Client: The target is an integrase DNA-binding domain-containing protein from Alcaligenaceae, possibly just one domain of it: MGFPTDLKIRTLSSDAKEQLLNDGDGLYLRVRASSKSWLYRYKSGEKQIKIGLGAYPTVTLAMARALTKEANALRAQSIHPQDAR

The starting binder is a nanobody: QVQLQESGGGLVQAGGSLRLSCAASGSTSSPFSMGWYRQAPGKQRELVAVILREMLFYADSVKGRFTISRDNAKNTVYLQMDSLRPEDTAVYYCNARALGGKLYSYWGQGTQVTVSS

In silico complex, binder last:
């Protein structure tokens, strides 16, 4: 299990290529040169669904994990998330 | 400690509309999810709609008829219920989940919605 910590997250940077760090259970941290954001990914049939959860550190690691756990629980009941946009 | 104050329940004719409100108070941090569950007599409590950050979840039975929204400044969630049916008759409970020293889950007292045919 390669979960990032808040200390590791604060120091992450990617010069040219984005990095996608897996926290498990469908939660990823997308790291770019000047930004970090949370991504929730899951499969629906053959499609890979990706939903943004917000920017780090506005959305903390603890909050991103809580959001992911709840989304997974709702999906286990065949309730699928919708984008609020 | 979070307290939930529900309002907006009542009696309405089938095909009508009703708007539920639920305000959370007593916490210095915003709840990370808020939503509505309902329980009809003799049935289990079921999810109606949840707003989880920017994600919206709806039970299939209400999709397209109910809309959940949130006023982040007031820590208040709304449930706009349109095209109401007699089967929507239930006690509607507000739920909020907040992160403090641990994960907390809070429930309102419930508000009755009755849809007459």
């Amino acid at each position: 299990m390669g979960f990032p910590t808040d200390l590791k997250i604060r120091t992450l940077s990617s010069d040219a290529k984005e990095q996608l760090l897996n926290d498990g259970d469908g939660l990823y941290l997308r790291v770019r040169a000047s930004s970090k954001s949370w991504l929730y990914r899951y499969k629906s049939g053959e499609k890979q669904i990706k939903i943004g959860l917000g920017a780090y550190p506005t959305v903390t690691l603890a909050m991103a994990r809580a959001l992911t756990k709840e989304a997974n629980a709702l999906r286990a009941q065949s309730i699928h998330p919708q984008d609020a946009r | 400690q979070v307290q939930l104050q529900e309002s907006g329940g009542g009696l309405v004719q089938a095909g009508g509309s009703l708007r539920l409100s639920c305000a959370a108070s007593g916490s210095t941090s915003s709840p990370f999810s808020m939503g509505w569950y309902r329980q009809a007599p003799g049935k289990q409590r079921e999810l109606v709609a949840v707003i989880l950050r920017e994600m919206l979840f709806y039970a299939d039975s209400v999709k397209g008829r109910f809309t959940i929204s949130r006023d982040n400044a007031k820590n208040t969630v709304y449930l706009q219920m349109d095209s109401l049916r007699p089967e929507d008759t239930a006690v509607y409970y507000c739920n909020a989940r907040a992160l403090g020293g641990k994960l907390y889950s809070y429930w309102g007292q419930g508000t009755q919605v009755t849809v007459s045919s």

Where do they meet?

Consultant: Mainly along a helical stretch of the target that includes Met63, Leu67, Glu70 and Leu74, with strand residues such as Ile51 and the loop from Pro81 to Ala84 also taking part. All three of the binder's CDR loops reach this site. Numbering is sequential along each chain and follows no antibody scheme. The structures and every effect on binding come from computation, with no measurement behind them. Each mutant is compared with the template, meaning the best design so far.

Client: What does S33T do?

Consultant: Predicted binding is unchanged, so the template stays. The binder's Ser33, in CDR1, hydrogen-bonds to the target's Glu70, whereas threonine only grazes Glu70 and Leu67. The binder's Phe32 also loses contact with the target's Ala66. That hydrogen bond appears dispensable here.

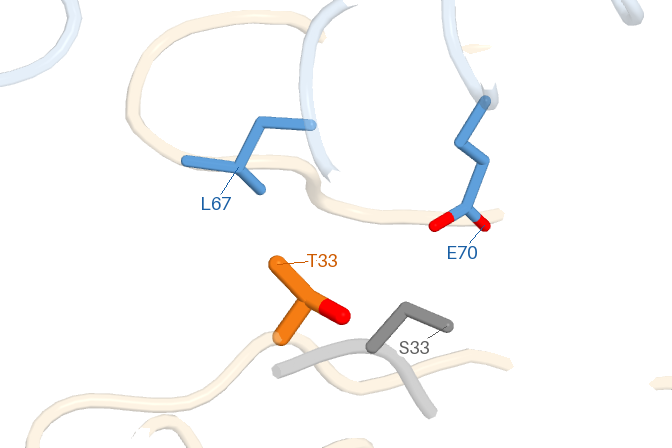
S33T beside target Leu67 and Glu70, with the old side chain gray, the new one orange and target residues blue. These views use one predicted model apiece and draw its polar contacts as dashes; only those that persist from model to model count as bonds in the text.

Client: And S29F+F32L, both in CDR1?

Consultant: The modelled interaction gets stronger, and this becomes the template. Position 29 has no lasting target contact as either residue. Phe32 lies against the target's Met63, Ala66 and Leu67, while the smaller leucine keeps only Leu67. Elsewhere, binder Val50 gains target Leu74, and binder Leu99 gains target Ala66. Less bulk may let the surfaces settle together, but neither substitution can be credited alone.

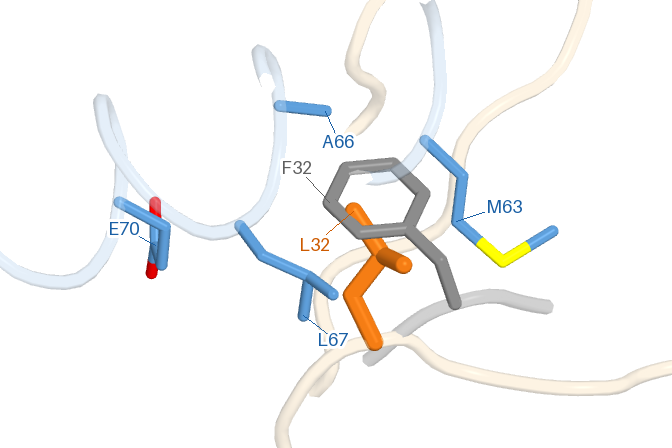
F32L with target Met63, Ala66, Leu67 and Glu70.

Client: How does P31F fare?

Consultant: It ranks about the same and is not kept. Neither proline nor phenylalanine at this CDR1 position holds a contact with the target. Binder Leu56 and Tyr58 gain packing around target Gln82, while binder Val50 and Arg97 lose some on the helix, perhaps an even trade.

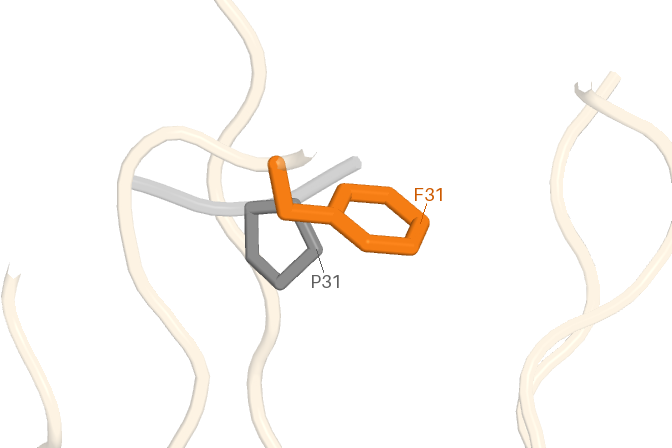
P31F, with no target residue near enough to draw.

Client: What about M55W in CDR2?

Consultant: Computed binding goes down, so Met55 stays. Methionine reaches the target's Tyr40, Ile51 and Ala71. Tryptophan keeps Ile51 but otherwise lies against Gly52, Leu53 and Pro81 through Asp83, and the binder's Arg53 loses its hydrogen bond to the backbone of target Leu53. A slim, flexible chain probably fits where a rigid double ring cannot.

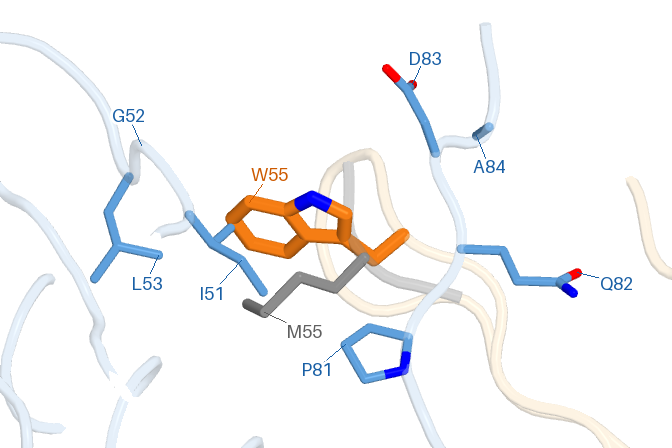
M55W among target Ile51, Gly52, Leu53 and Pro81 through Ala84.

Client: What happens with A98V+S105D in CDR3?

Consultant: Predicted binding holds level, and the template is unchanged. Neither position engages the target steadily, before or after. Binder Tyr58 picks up target Gln82, while binder Val50 and Arg97 lose packing on target Leu74 and Glu70, respectively.

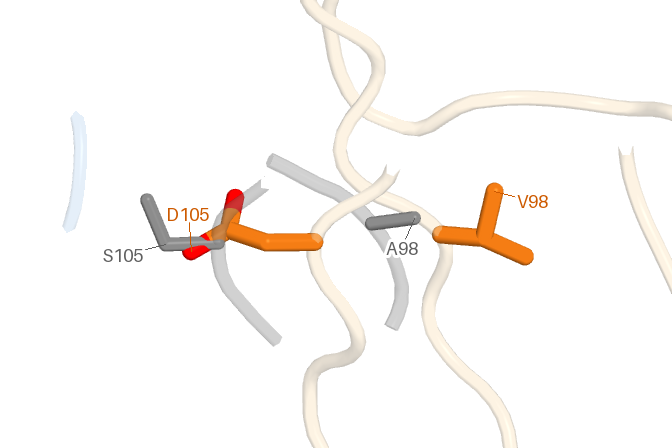
A98V+S105D, with no target residue within drawing range.

Client: And S33T on the template carrying Phe29 and Leu32?

Consultant: Here it ranks better and is carried forward. Serine and threonine both just brush the target's Glu70, and the binder's Phe57 loses target Ala71, so the contacts don't explain the gain. The same substitution is neutral in the starting design, which suggests that its value depends on its neighbors.

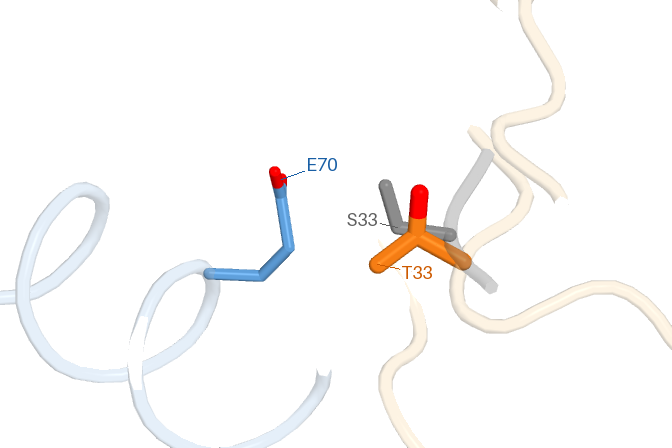
S33T next to target Glu70.

Client: What does L56I do in CDR2?

Consultant: The modelled interaction gets weaker, and Leu56 is retained. Its backbone hydrogen-bonds to the backbone of the target's Gln82. Isoleucine loses that bond and only skims target His80 through Asp83. Branching closer to the main chain may disturb the pairing, a reminder that side chains can influence backbone bonds.

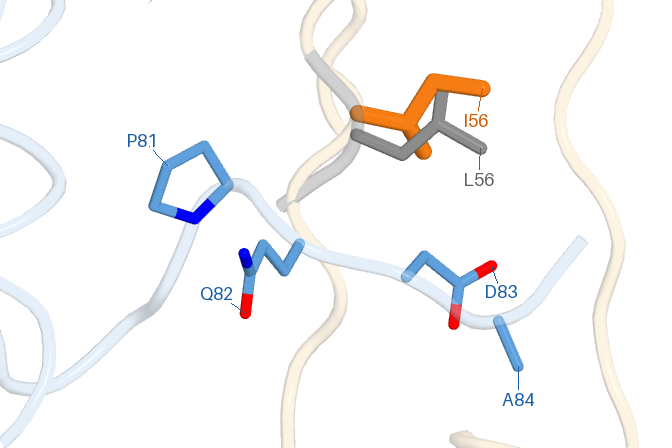
L56I along target Pro81, Gln82, Asp83 and Ala84.

Client: How about T33S+S105T?

Consultant: This mutant ranks worse and is dropped. The binder's Thr33 lightly touches target Glu70, serine has no stable contact, and binder Phe57 regains target Ala71. Position 105 stays clear of the target. Since S33T alone improves the prediction in this background, undoing it is the likelier cause, though S105T may contribute.

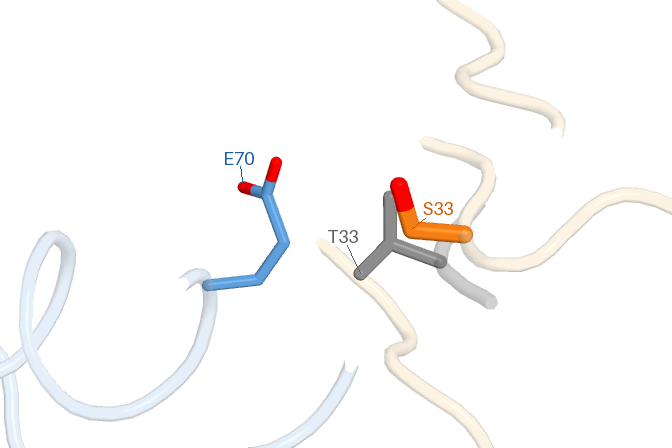
T33S with target Glu70.

Client: What comes of L32S+E54D?

Consultant: Predicted binding is sharply reduced, so the template stands. Binder Leu32 rests on target Ala66 and Leu67, while serine hardly reaches Leu67. In CDR2, Glu54 grazes target Gln82 and Ala84, and aspartate grazes Ile51 instead. Binder Thr33 gains a hydrogen bond to target Glu70, and binder Leu99 trades target Ala62 for Leu67. Losing hydrophobic cover on the helix is a plausible cause, but the two substitutions aren't separated.

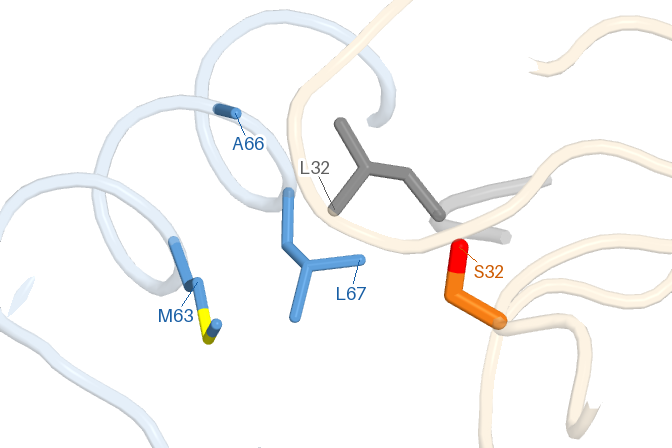
L32S facing target Met63, Ala66 and Leu67.

Client: And F57W in CDR2?

Consultant: It is expected to reduce affinity, and Phe57 stays. Phenylalanine sits against the target's Leu74, Arg75, Ile79 and Pro81. Tryptophan keeps those and adds Ala71 and His80, while binder Lys63 gains target Gln82. The extra contacts don't account for the decline, and the larger ring may simply fit less comfortably.

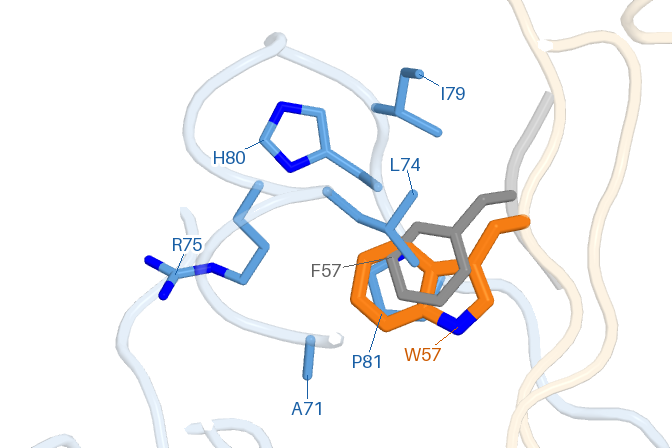
F57W among target Ala71, Leu74, Arg75, Ile79, His80 and Pro81.

Client: What is the effect of L52D?

Consultant: Computed binding goes down steeply, and the mutant is discarded. Leu52, in CDR2, nestles against the target's Leu67, Glu70 and Ala71. With aspartate, the complex cannot be modelled reliably, so its contacts are unknown. Burying a negative charge on a hydrophobic patch, beside the acidic Glu70, would probably be costly.

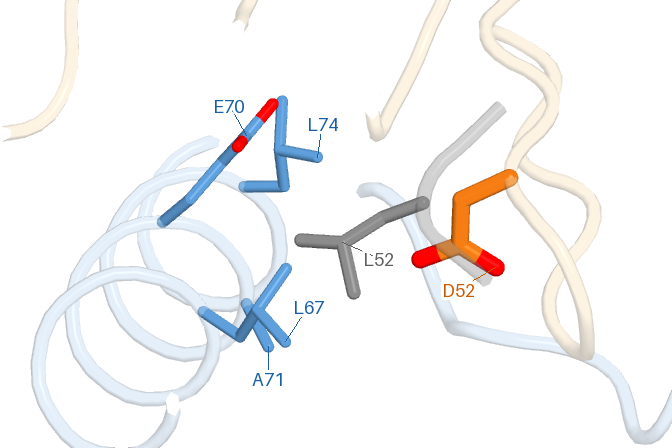
L52D with target Leu67, Glu70, Ala71 and Leu74.

Client: What about S30F in CDR1?

Consultant: Predicted binding is improved, making this the new template. Ser30 has no consistent contact, whereas phenylalanine lies across the target's Val59, Met63 and Leu67. Binder Leu32 also gains packing on target Glu70. The ring appears to extend the interface over a hydrophobic patch that serine leaves unused.

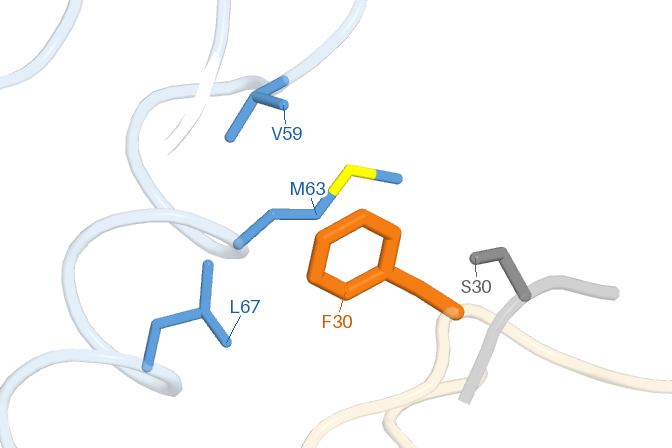
S30F with target Val59, Met63 and Leu67.

Client: How does L103Q compare?

Consultant: It ranks about the same, so Leu103 remains. This CDR3 leucine has only a glancing contact with target Glu70, and glutamine has none that persists. The backbone hydrogen bond between binder Glu54 and target Ala84 also disappears, at no evident cost.

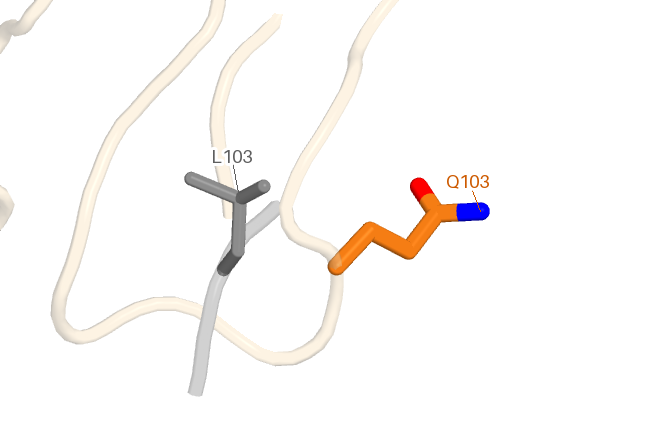
L103Q, with the old binder overlaid on the new pose and no target residue close enough to draw.

Client: And F30Y?

Consultant: The modelled interaction gets weaker, and the template keeps Phe30. Its contacts with target Val59, Met63 and Leu67 all vanish with tyrosine, and binder Leu32 comes off target Glu70. The only chemical difference is a hydroxyl, which presumably is hard to accommodate on this nonpolar surface.

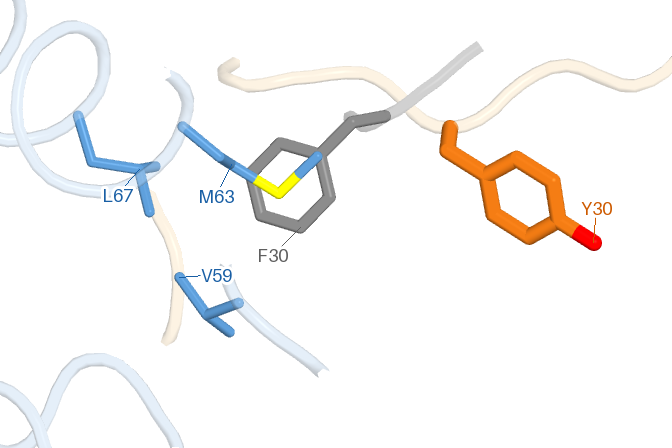
F30Y with target Val59, Met63 and Leu67.

Client: What does R53I+Y58Q do in CDR2?

Consultant: It ranks worse and is set aside. The binder's Arg53 leans on the target's Leu53 and Leu67 and hydrogen-bonds to the Leu53 backbone. Isoleucine keeps only Leu67. Binder position 58 swaps a faint contact with target Gln82 for one with Ile79, and binder Glu54 loses its backbone bond to target Ala84. Arginine's length and hydrogen bonding may be missed, though Y58Q could share the blame.

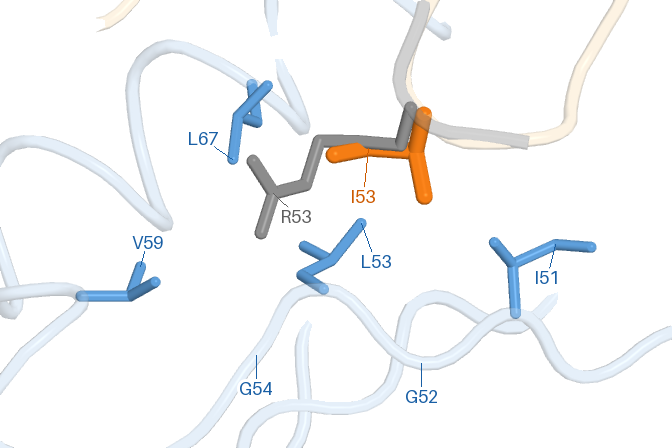
R53I near target Ile51, Gly52, Leu53, Gly54, Val59 and Leu67.

Client: What about P31F+L103Q together?

Consultant: Predicted binding is unchanged, as it is for each separately, and neither is kept. Binder position 31 loses a slight contact with target Leu67, while Gln103 brushes target Ala66 as well as the Glu70 that leucine grazes. Binder Phe30 slips off target Val59. Both substituted positions look peripheral.

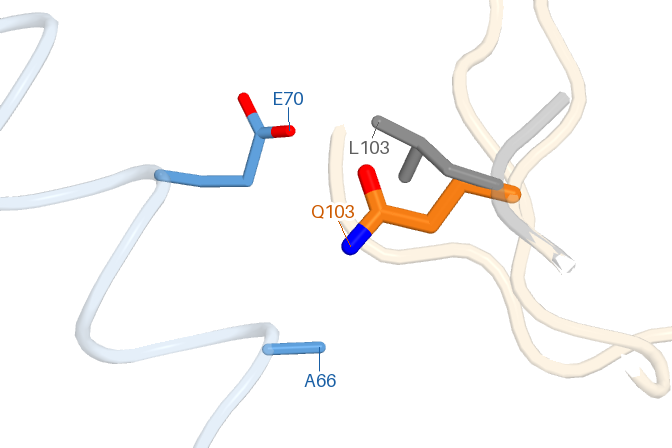
L103Q with target Ala66 and Glu70.

Client: And T33K?

Consultant: Computed binding goes down a long way, so Thr33 stays. Threonine packs against the target's Glu70. Lysine forms a salt bridge with it, and binder Met55 gains target Ala71. However, binder Phe30 loses target Val59 and Leu67, and binder Leu32 loses target Ala66. The long side chain seems to push CDR1 out of place, costing more than the charge pair returns.

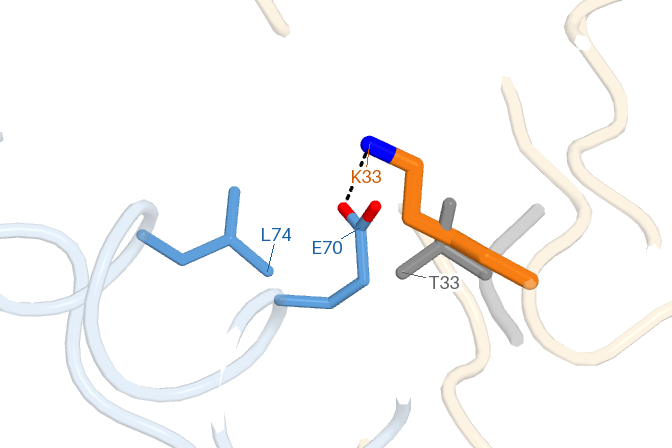
T33K with target Glu70 and Leu74.

Client: Which design comes out best overall?

Consultant: The template carrying S29F+S30F+F32L+S33T, all in CDR1. It ranks far better than the start, and its interface is predicted with confidence.

Its sequence is: QVQLQESGGGLVQAGGSLRLSCAASGSTFFPLTMGWYRQAPGKQRELVAVILREMLFYADSVKGRFTISRDNAKNTVYLQMDSLRPEDTAVYYCNARALGGKLYSYWGQGTQVTVSS

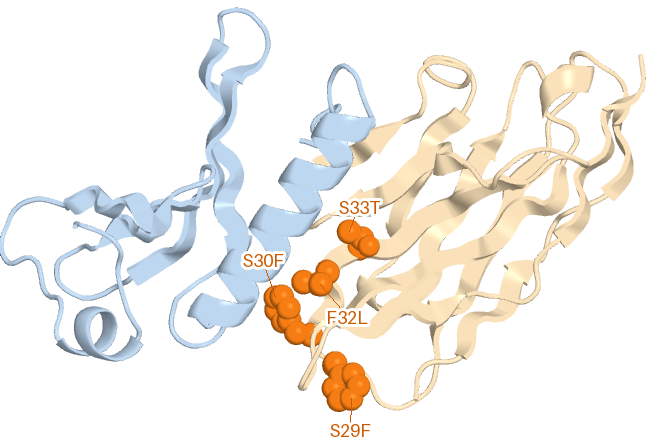
The final complex, with the target pale blue, the binder pale orange and side chains that differ from the start as orange spheres.

Client: So what does this target want from a binder?

Consultant: The predictions favor well-fitted hydrophobic side chains around the target's Leu67. In the binder, that means Phe30 over target Val59, Met63 and Leu67, Leu52 against Leu67, Glu70 and Ala71, and Leu99 on Met63. Leu32 adds cover on the helix, although its benefit is seen only together with Phe29. The target's Glu70 takes a salt bridge from binder Arg97, with a compact threonine at binder position 33 packed alongside.

Across the rest of the site, the models favor flexible Met55 against target Tyr40, Ile51 and Pro81, and Phe57 against target Leu74 and Pro81. Binder Leu56 pairs its backbone with target Gln82, and binder Arg53 reaches the backbone of target Leu53. Binder positions 31, 98, 103 and 105 appear to matter little.

Above all, the predictions argue against aspartate at binder position 52, lysine at 33, and the L32S+E54D pair. They also disfavor tyrosine at 30, isoleucine at 56, tryptophan at 55 or 57, and R53I+Y58Q. In these models, an extra contact or salt bridge is a poor bargain if it disturbs the packing around it.